A glutamate on a helix of the target, a prefoldin subunit from Trichuris, stood out at this site: the starting nanobody's CDR2 loop held it through a run of backbone hydrogen bonds. All structures here were computed, and the outcomes came from assessing those modelled interfaces rather than from measurement.

Target sequence: MPIFRLNAMGTNAEEELKKSFQHLQAQRLQTQQSVQQANALIQAQEKKLKKLSIIRSEVLCPIPKSNLFLGIGRMYIHTNEKEICRVLDDATELATNTLELLKTEKAAIEENFKKAEDSVREKIRLIKETSAS

Starting nanobody: QVQLVESGGGLVQPGGSLRLSCAASRSDLTYLLMGWYRQAPGKERESVASHFLFGFILYADSVKGRFTISRDNAKNTVYLQMNSLKPEDTAVYYCTTRAFSSSRFSWGQGTQVTVSS

Predicted complex (target, then binder):
């Protein structure tokens, strides 16, 4: 037991707590590794979103004024820039959705570990109360 | 392009069990999500179970406690253990996956599960 002294506990309660604590330690390590990996992927998506935002601002085109000859030329140029803008907007939506899913999973993993940690703390509290009486 | 190979469907009596499996063809990809959807005749396709990259799992309320999803990342394979099957579980079950760098879900051809006496 890396953080507890169990000298005053009964054999069955001591063994159950030891098993629970070993499981919690394994879960802590896996949670830390998963969160670290999730954070790295989140940071990559945030950097991608920043790059996409900068590129999109540089591609903006003036709105063409109506004229047949100028409109045909500007319409062709404007149409090409609309296609580039659509591709950028699609990439932004993908990165945003991916970021949201990663953050959701990270939060769920963290919550699951907190619940496991709280459960072990409650077992310790109950054992200490039983021993004190 | 990711191809999905499904297996394990069939006919079973109520209360019975089936295990579905699905392998993704691209081992060089990271799959953010691998999961199962189903579509009963005349109904909309619905999510059954989803397994995320780091072990987060979602179940439809109608299958909680009866179905178990698991994932073998080394084989890029997802499994669905279906226990205590009911007639309302009758559907075509589709494997689906989303690669990390893709906006599109990949879908299998589907495998029929029929629960009937």
């Amino acid at each position: 037991m890396p953080i507890f002294r169990l000298n005053a506990m009964g054999t069955n309660a001591e063994e159950e707590l030891k098993k629970s604590f070993q499981h919690l330690q394994a879960q802590r390590l896996q949670t830390q590794q998963s969160v670290q990996q999730a954070n790295a992927l989140i940071q990559a998506q945030e950097k991608k979103l920043k790059k996409l935002s900068i590129i999109r601002s540089e591609v903006l085109c003036p709105i063409p004024k109506s004229n047949l000859f100028l409109g045909i030329g500007r319409m062709y140029i404007h149409t090409n820039e609309k296609e580039i803008c659509r591709v950028l907007d699609d990439a932004t939506e993908l990165a945003t959705n991916t970021l949201e899913l990663l953050k959701t999973e990270k939060a769920a993993i963290e919550e699951n570990f907190k619940k496991a940690e709280d459960s072990v703390r409650e077992k310790i509290r109950l054992i200490k109360e039983t021993s004190a009486s | 392009q990711v191809q999905l190979v499904e297996s394990g469907g069939g006919l079973v009596q109520p209360g019975g069990s089936l295990r579905l499996s699905c392998a993704a063809s691209r081992s060089d990809l990271t799959y953010l999500l691998m999961g199962w959807y189903r579509q009963a005749p005349g109904k909309e396709r619905e999510s059954v179970a989803s397994h995320f990259l780091f072990g987060f799992i979602l179940y439809a309320d109608s299958v909680k406690g009866r179905f178990t999803i698991s994932r073998d990342n080394a084989k890029n394979t997802v499994y669905l253990q279906m226990n205590s099957l009911k007639p309302e579980d009758t559907a075509v079950y589709y494997c689906t996956t989303r690669a990390f760098s893709s906006s599109r879900f990949s879908w299998g051809q589907g495998t029929q599960v029929t629960v009937s006496s």

Numbering runs sequentially along each chain and follows no antibody scheme. The glutamate was target E105, bonded by binder L53, F54, G55 and F56. Binder L32 in CDR1 and F52 in CDR2 lay against target L101, while CDR3 reached target L41, L94 and T98. Each step changed the nanobody and was compared with the baseline, the best design up to that point.

The first step was L32I+F100L+S102G. L32 had rested on target L101 and F100 on target L41 and T98, while S102 grazed target L94. The variant was predicted to bind far better and became the baseline. I32 stayed on L101, L100 only brushed target L41, Q45, T98 and L102, and G102 skimmed L94 and T98. Binder R98 gained a hydrogen bond to target N97, and binder S103 came off L94. This step alone could not divide the credit among the changes.

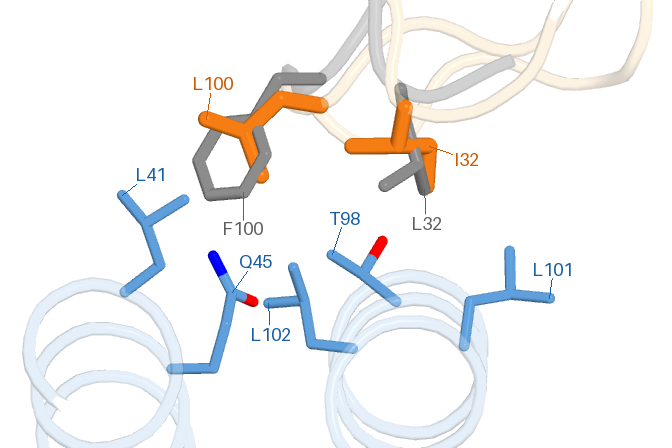
F100L and L32I near target L41, T98 and L101, with old side chains gray, new ones orange and target residues blue. The close-ups each come from a single predicted structure, whose polar contacts are dashed; a bond that most other predictions lack is treated as absent in the text.

Next came I32P+F56G+S101R. I32 had leaned on target L101, F56 had bonded to target E105 and covered it and A108, and S101 had no regular partner. Predicted binding was much weaker, and the baseline stood. The nanobody could not be placed reliably. Proline may have distorted CDR1, though the other changes could also have been responsible.

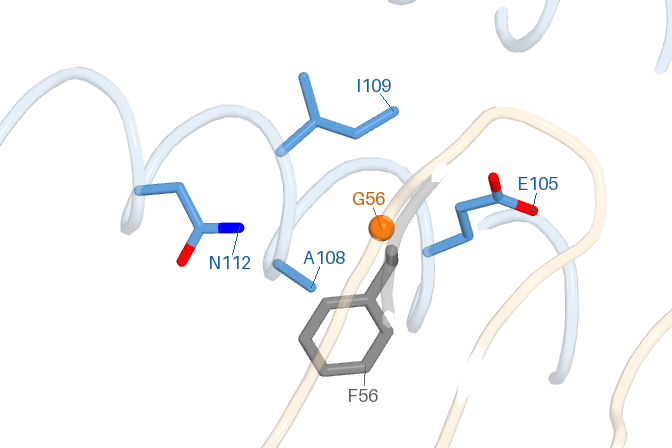
F56G beside target E105, A108 and I109.

L53N+F54R+G55N replaced a stretch of CDR2 whose backbone bonded to target E105, with F54 also lying against target S34, Q37, A38, L41 and E105. The combination was expected to hurt badly and was dropped. No dependable binding arrangement emerged. Polar replacements plausibly cost the loop both its shape and its hydrophobic contact.

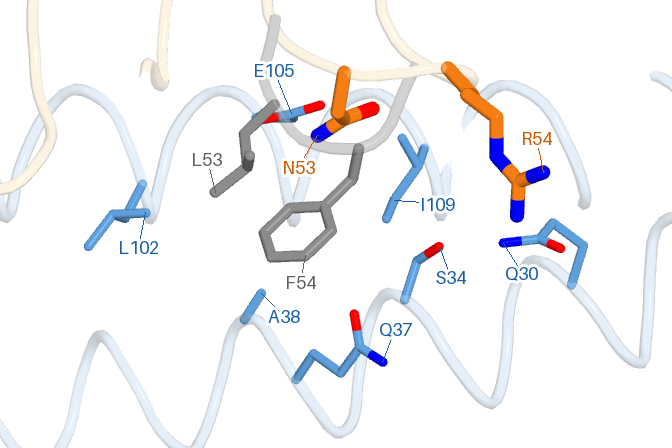
F54R and L53N, overlaid on the baseline pose near target S34, Q37, A38 and E105.

G55N was then made alone, at the glycine whose backbone bonded to target E105. This variant was predicted to bind far worse. Its position on the target was uncertain, so this change sufficed to reproduce the preceding loss. Glycine allows tight turns in little space, which the loop probably needed to curl around the carboxylate.

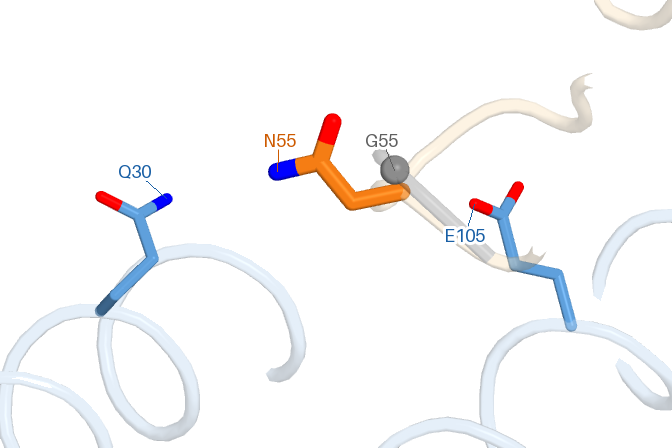
G55N, overlaid on the baseline pose beside target Q30 and E105.

F54T exchanged the ring that sat among target S34, Q37, A38, L41 and E105 for threonine. It was predicted to weaken binding greatly. No trustworthy complex resulted. A short, polar side chain presumably could not span the helical surfaces that phenylalanine had covered.

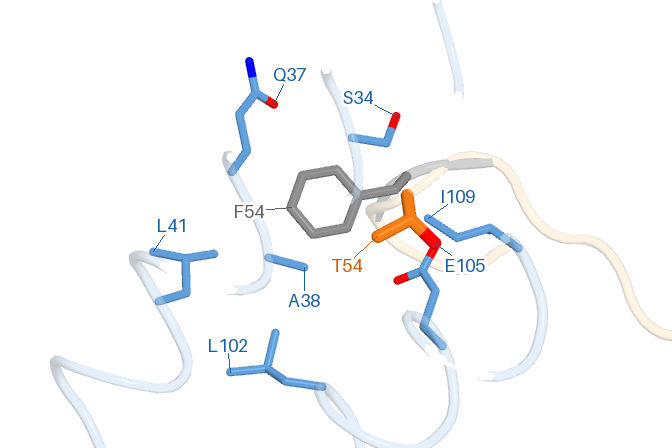
F54T among target S34, Q37, A38, L41 and E105.

I32L restored the starting residue where isoleucine had rested on target L101. The reversion was expected to hurt severely, so I32 stayed. Leucine touched target L101 and L102, and binder R98 settled against target T98, but the hydrogen bonds from binder F56 to target E105 and from R98 to target N97 disappeared. Isoleucine's branching near the backbone may have seated the neighboring loops better, and it probably contributed to the first step's gain.

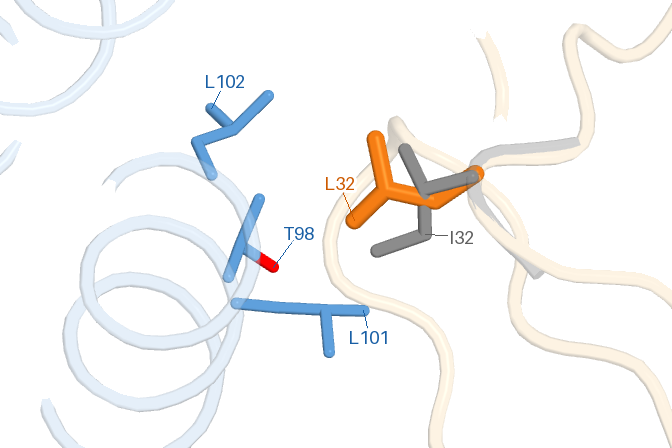
I32L against target T98, L101 and L102.

I57T altered a CDR2 residue that had no consistent contact with the target. The variant was predicted to bind better, and T57 was carried forward. Threonine made no lasting contact either, so the contacts did not explain the gain.

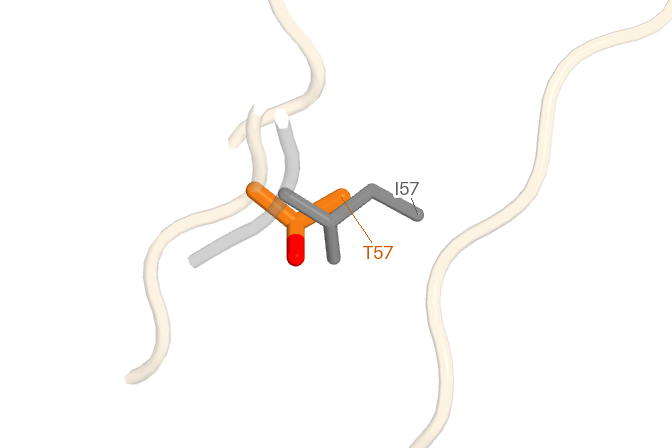
I57T, with no target residue near enough to be drawn.

F54L+G102L+R104E involved both ends of the site. In the new baseline F54 contacted target S34, Q37, A38, L41, E105 and I109, G102 skimmed target L94 and T98, and R104 lay on L94 while forming a salt bridge with target D90. The changes were predicted to weaken binding sharply and were discarded. The model found no convincing placement. Losing the ring, crowding CDR3 and putting a negative charge near D90 could each have contributed.

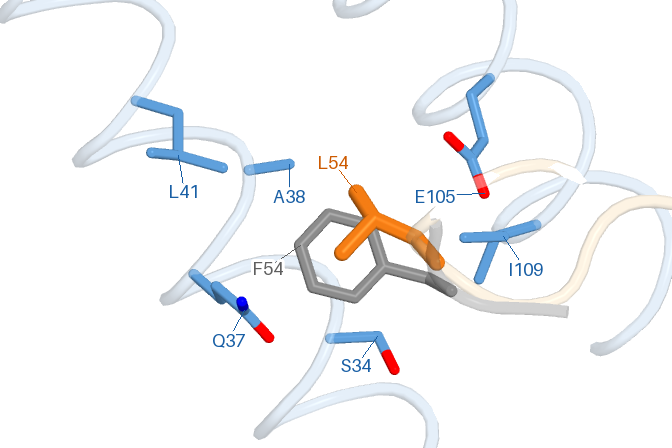
F54L among target S34, Q37, A38, L41, E105 and I109.

G102S returned serine to the position where glycine lightly touched target L94 and T98. It was expected to hurt, and glycine was retained. Serine grazed only L94, and binder I32 traded target T98 for L102. Even a small side chain here seemed to shift how the nanobody sat on the helix.

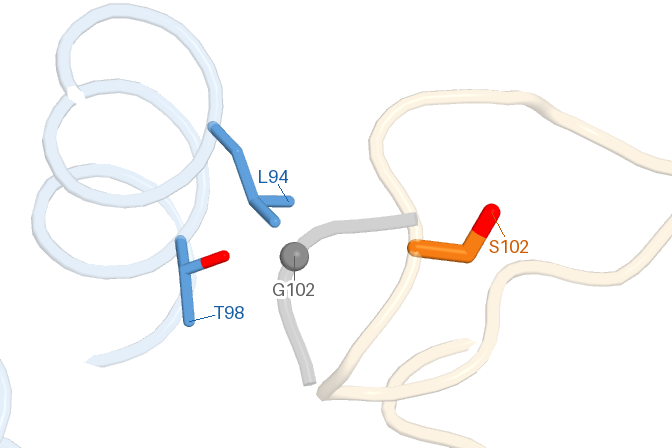
G102S beside target L94 and T98.

G102A put a methyl group on the same glycine, at the edge of target L94 and T98. The design was predicted to bind worse than the baseline. Alanine just reached L94, binder I32 left T98, and binder R98 lost its hydrogen bond to the L94 backbone. Serine's hydroxyl was therefore unlikely to have been the whole problem.

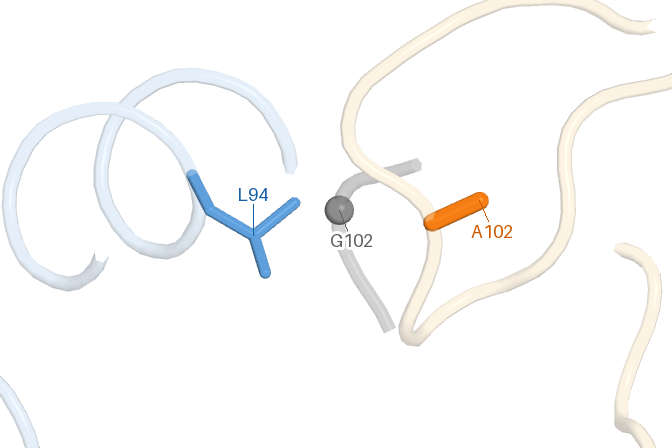
G102A near target L94, with the baseline binder overlaid on the new pose.

In I32K+G55N+S101D, the old isoleucine had lain on target T98 and L101, the glycine had bonded to target E105, and the serine had brushed target K48. Binding was predicted to be far weaker, leaving the baseline in place. The complex was too uncertain to give contacts. G55N had been damaging by itself, so the effect of the new charges could not be judged.

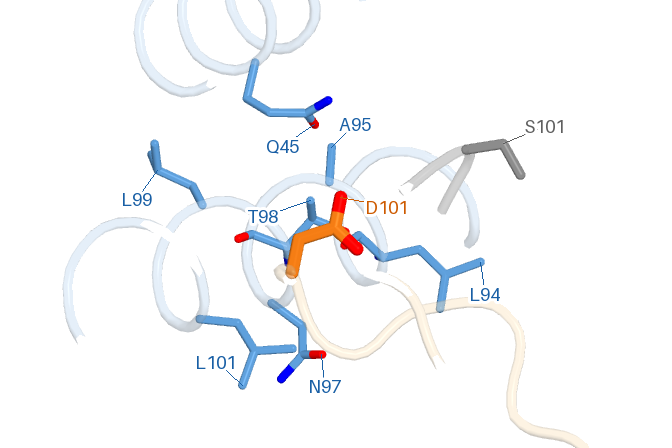
S101D, overlaid on the baseline pose near target Q45, L94, N97 and T98.

F56R placed arginine where phenylalanine had covered target E105 and A108 and bonded to E105 through its backbone. The change was expected to hurt a great deal. Arginine did contact E105 and form a salt bridge with it, but binder L53 and F54 lost their backbone bonds to that glutamate, and binder I32 moved from target T98 to L102. The new charge pair apparently disturbed a more valuable backbone arrangement.

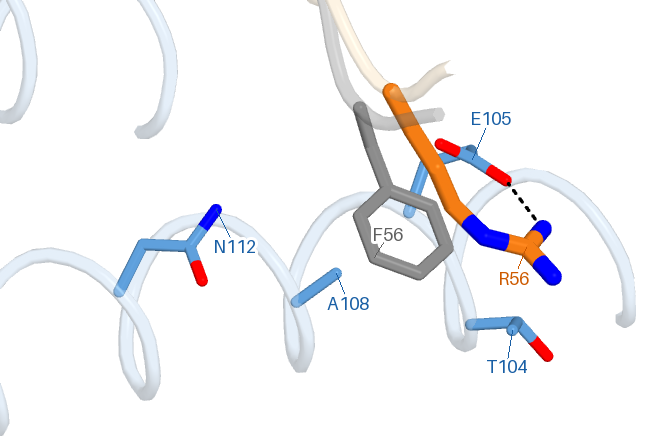
F56R near target T104, E105 and A108.

G102F brought an aromatic ring to the glycine that skimmed target L94 and T98. It was predicted to weaken binding and was not kept. Despite its size, the ring made only glancing contact with L94. As with alanine, binder I32 lost T98 and binder R98 lost the L94 backbone. Polar, small and bulky replacements had all fallen short, suggesting that glycine's backbone freedom or lack of a side chain was what counted.

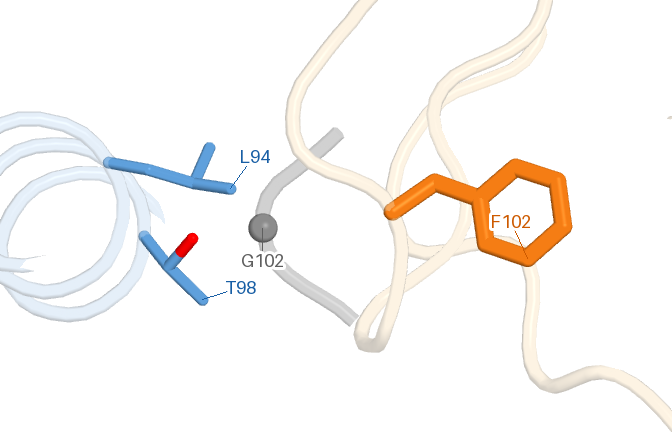
G102F beside target L94 and T98.

R98L replaced the CDR3 arginine that hydrogen-bonded to target N97, T98 and the backbone of L94. The variant was predicted to bind much worse. It had no well-defined place on the target. Leucine's side chain cannot donate hydrogen bonds, so CDR3 probably lost its hold on this polar patch.

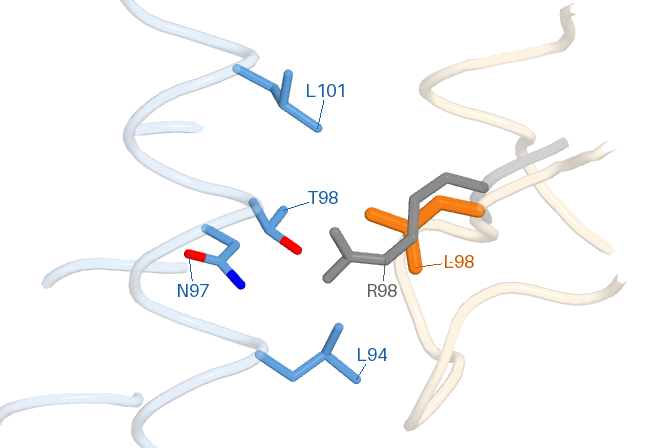
R98L near target L94, N97, T98 and L101.

F56A trimmed the ring that lay over target E105 and A108, at a position whose backbone bonded to E105. This was expected to help, and the variant became the baseline. Alanine kept both the bond and the contact with E105. Binder F52 gained target T104, binder R98 gained target L101, and binder R104 added a salt bridge to target E93, while binder F54 left target S34. A small, neutral side chain may have let the nanobody settle without competing for the glutamate as arginine seemed to.

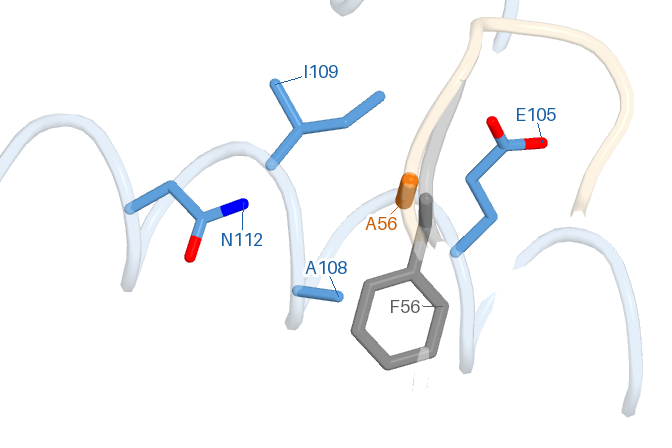
F56A beside target E105, A108 and I109.

G55P put proline at the glycine that bonded to target E105. It was predicted to weaken binding drastically, and glycine stayed. No reliable bound structure was obtained. Proline lacks a backbone NH to donate and, like asparagine, probably could not reproduce glycine's turn.

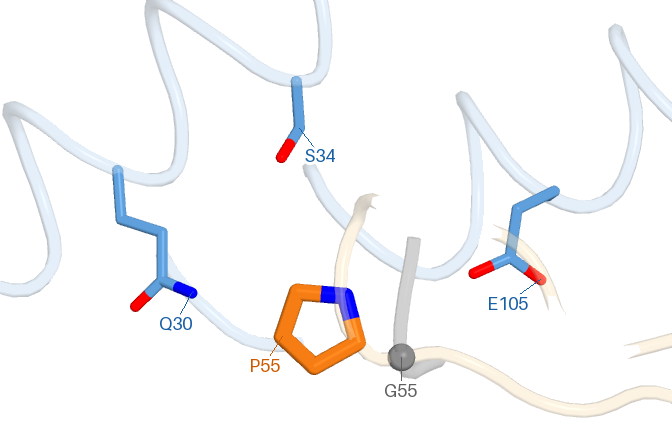
G55P, overlaid on the baseline pose near target Q30, S34 and E105.

The best design overall carried L32I+F56A+I57T+F100L+S102G. It was predicted to bind far better than the start, although confidence in its modelled interface was only moderate.

Final nanobody: QVQLVESGGGLVQPGGSLRLSCAASRSDLTYILMGWYRQAPGKERESVASHFLFGATLYADSVKGRFTISRDNAKNTVYLQMNSLKPEDTAVYYCTTRALSGSRFSWGQGTQVTVSS

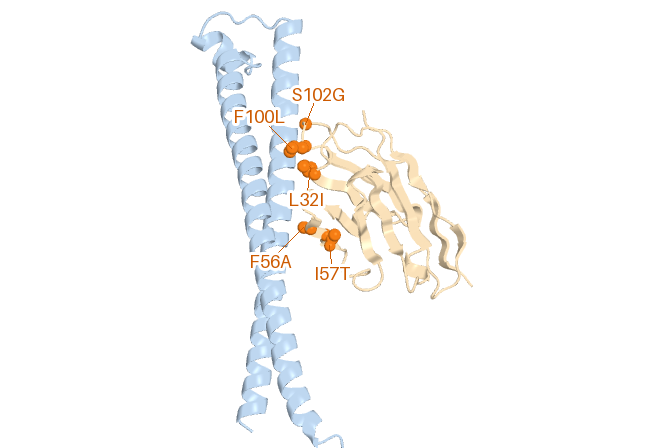
The whole final complex, with the target pale blue, the binder pale orange and side chains that differ from the start as orange spheres.

The predictions favored a binder that cupped target E105 with the backbone of positions 53 to 56. Within that loop they preferred phenylalanine at 54, lying across target Q37, A38 and L41, glycine at 55, and a small, neutral alanine at 56. Binder F52 sat alongside on target T104 and E105, and threonine outperformed isoleucine at 57 for no evident reason. Against target L101, binder position 32 did much better with isoleucine than with leucine.

In CDR3 the predictions favored arginine at 98, to hydrogen-bond with target L94, N97 and T98, and glycine at 102. Binder R104 paired with target D90 and E93, but neither it nor binder L100 was tested alone. The binder changes to avoid, on these predictions, were replacing the glycines at 55 or 102, giving up the ring at 54 or the hydrogen bonds at 98, and using arginine at 56 to gain a salt bridge at the expense of the backbone's hold on target E105.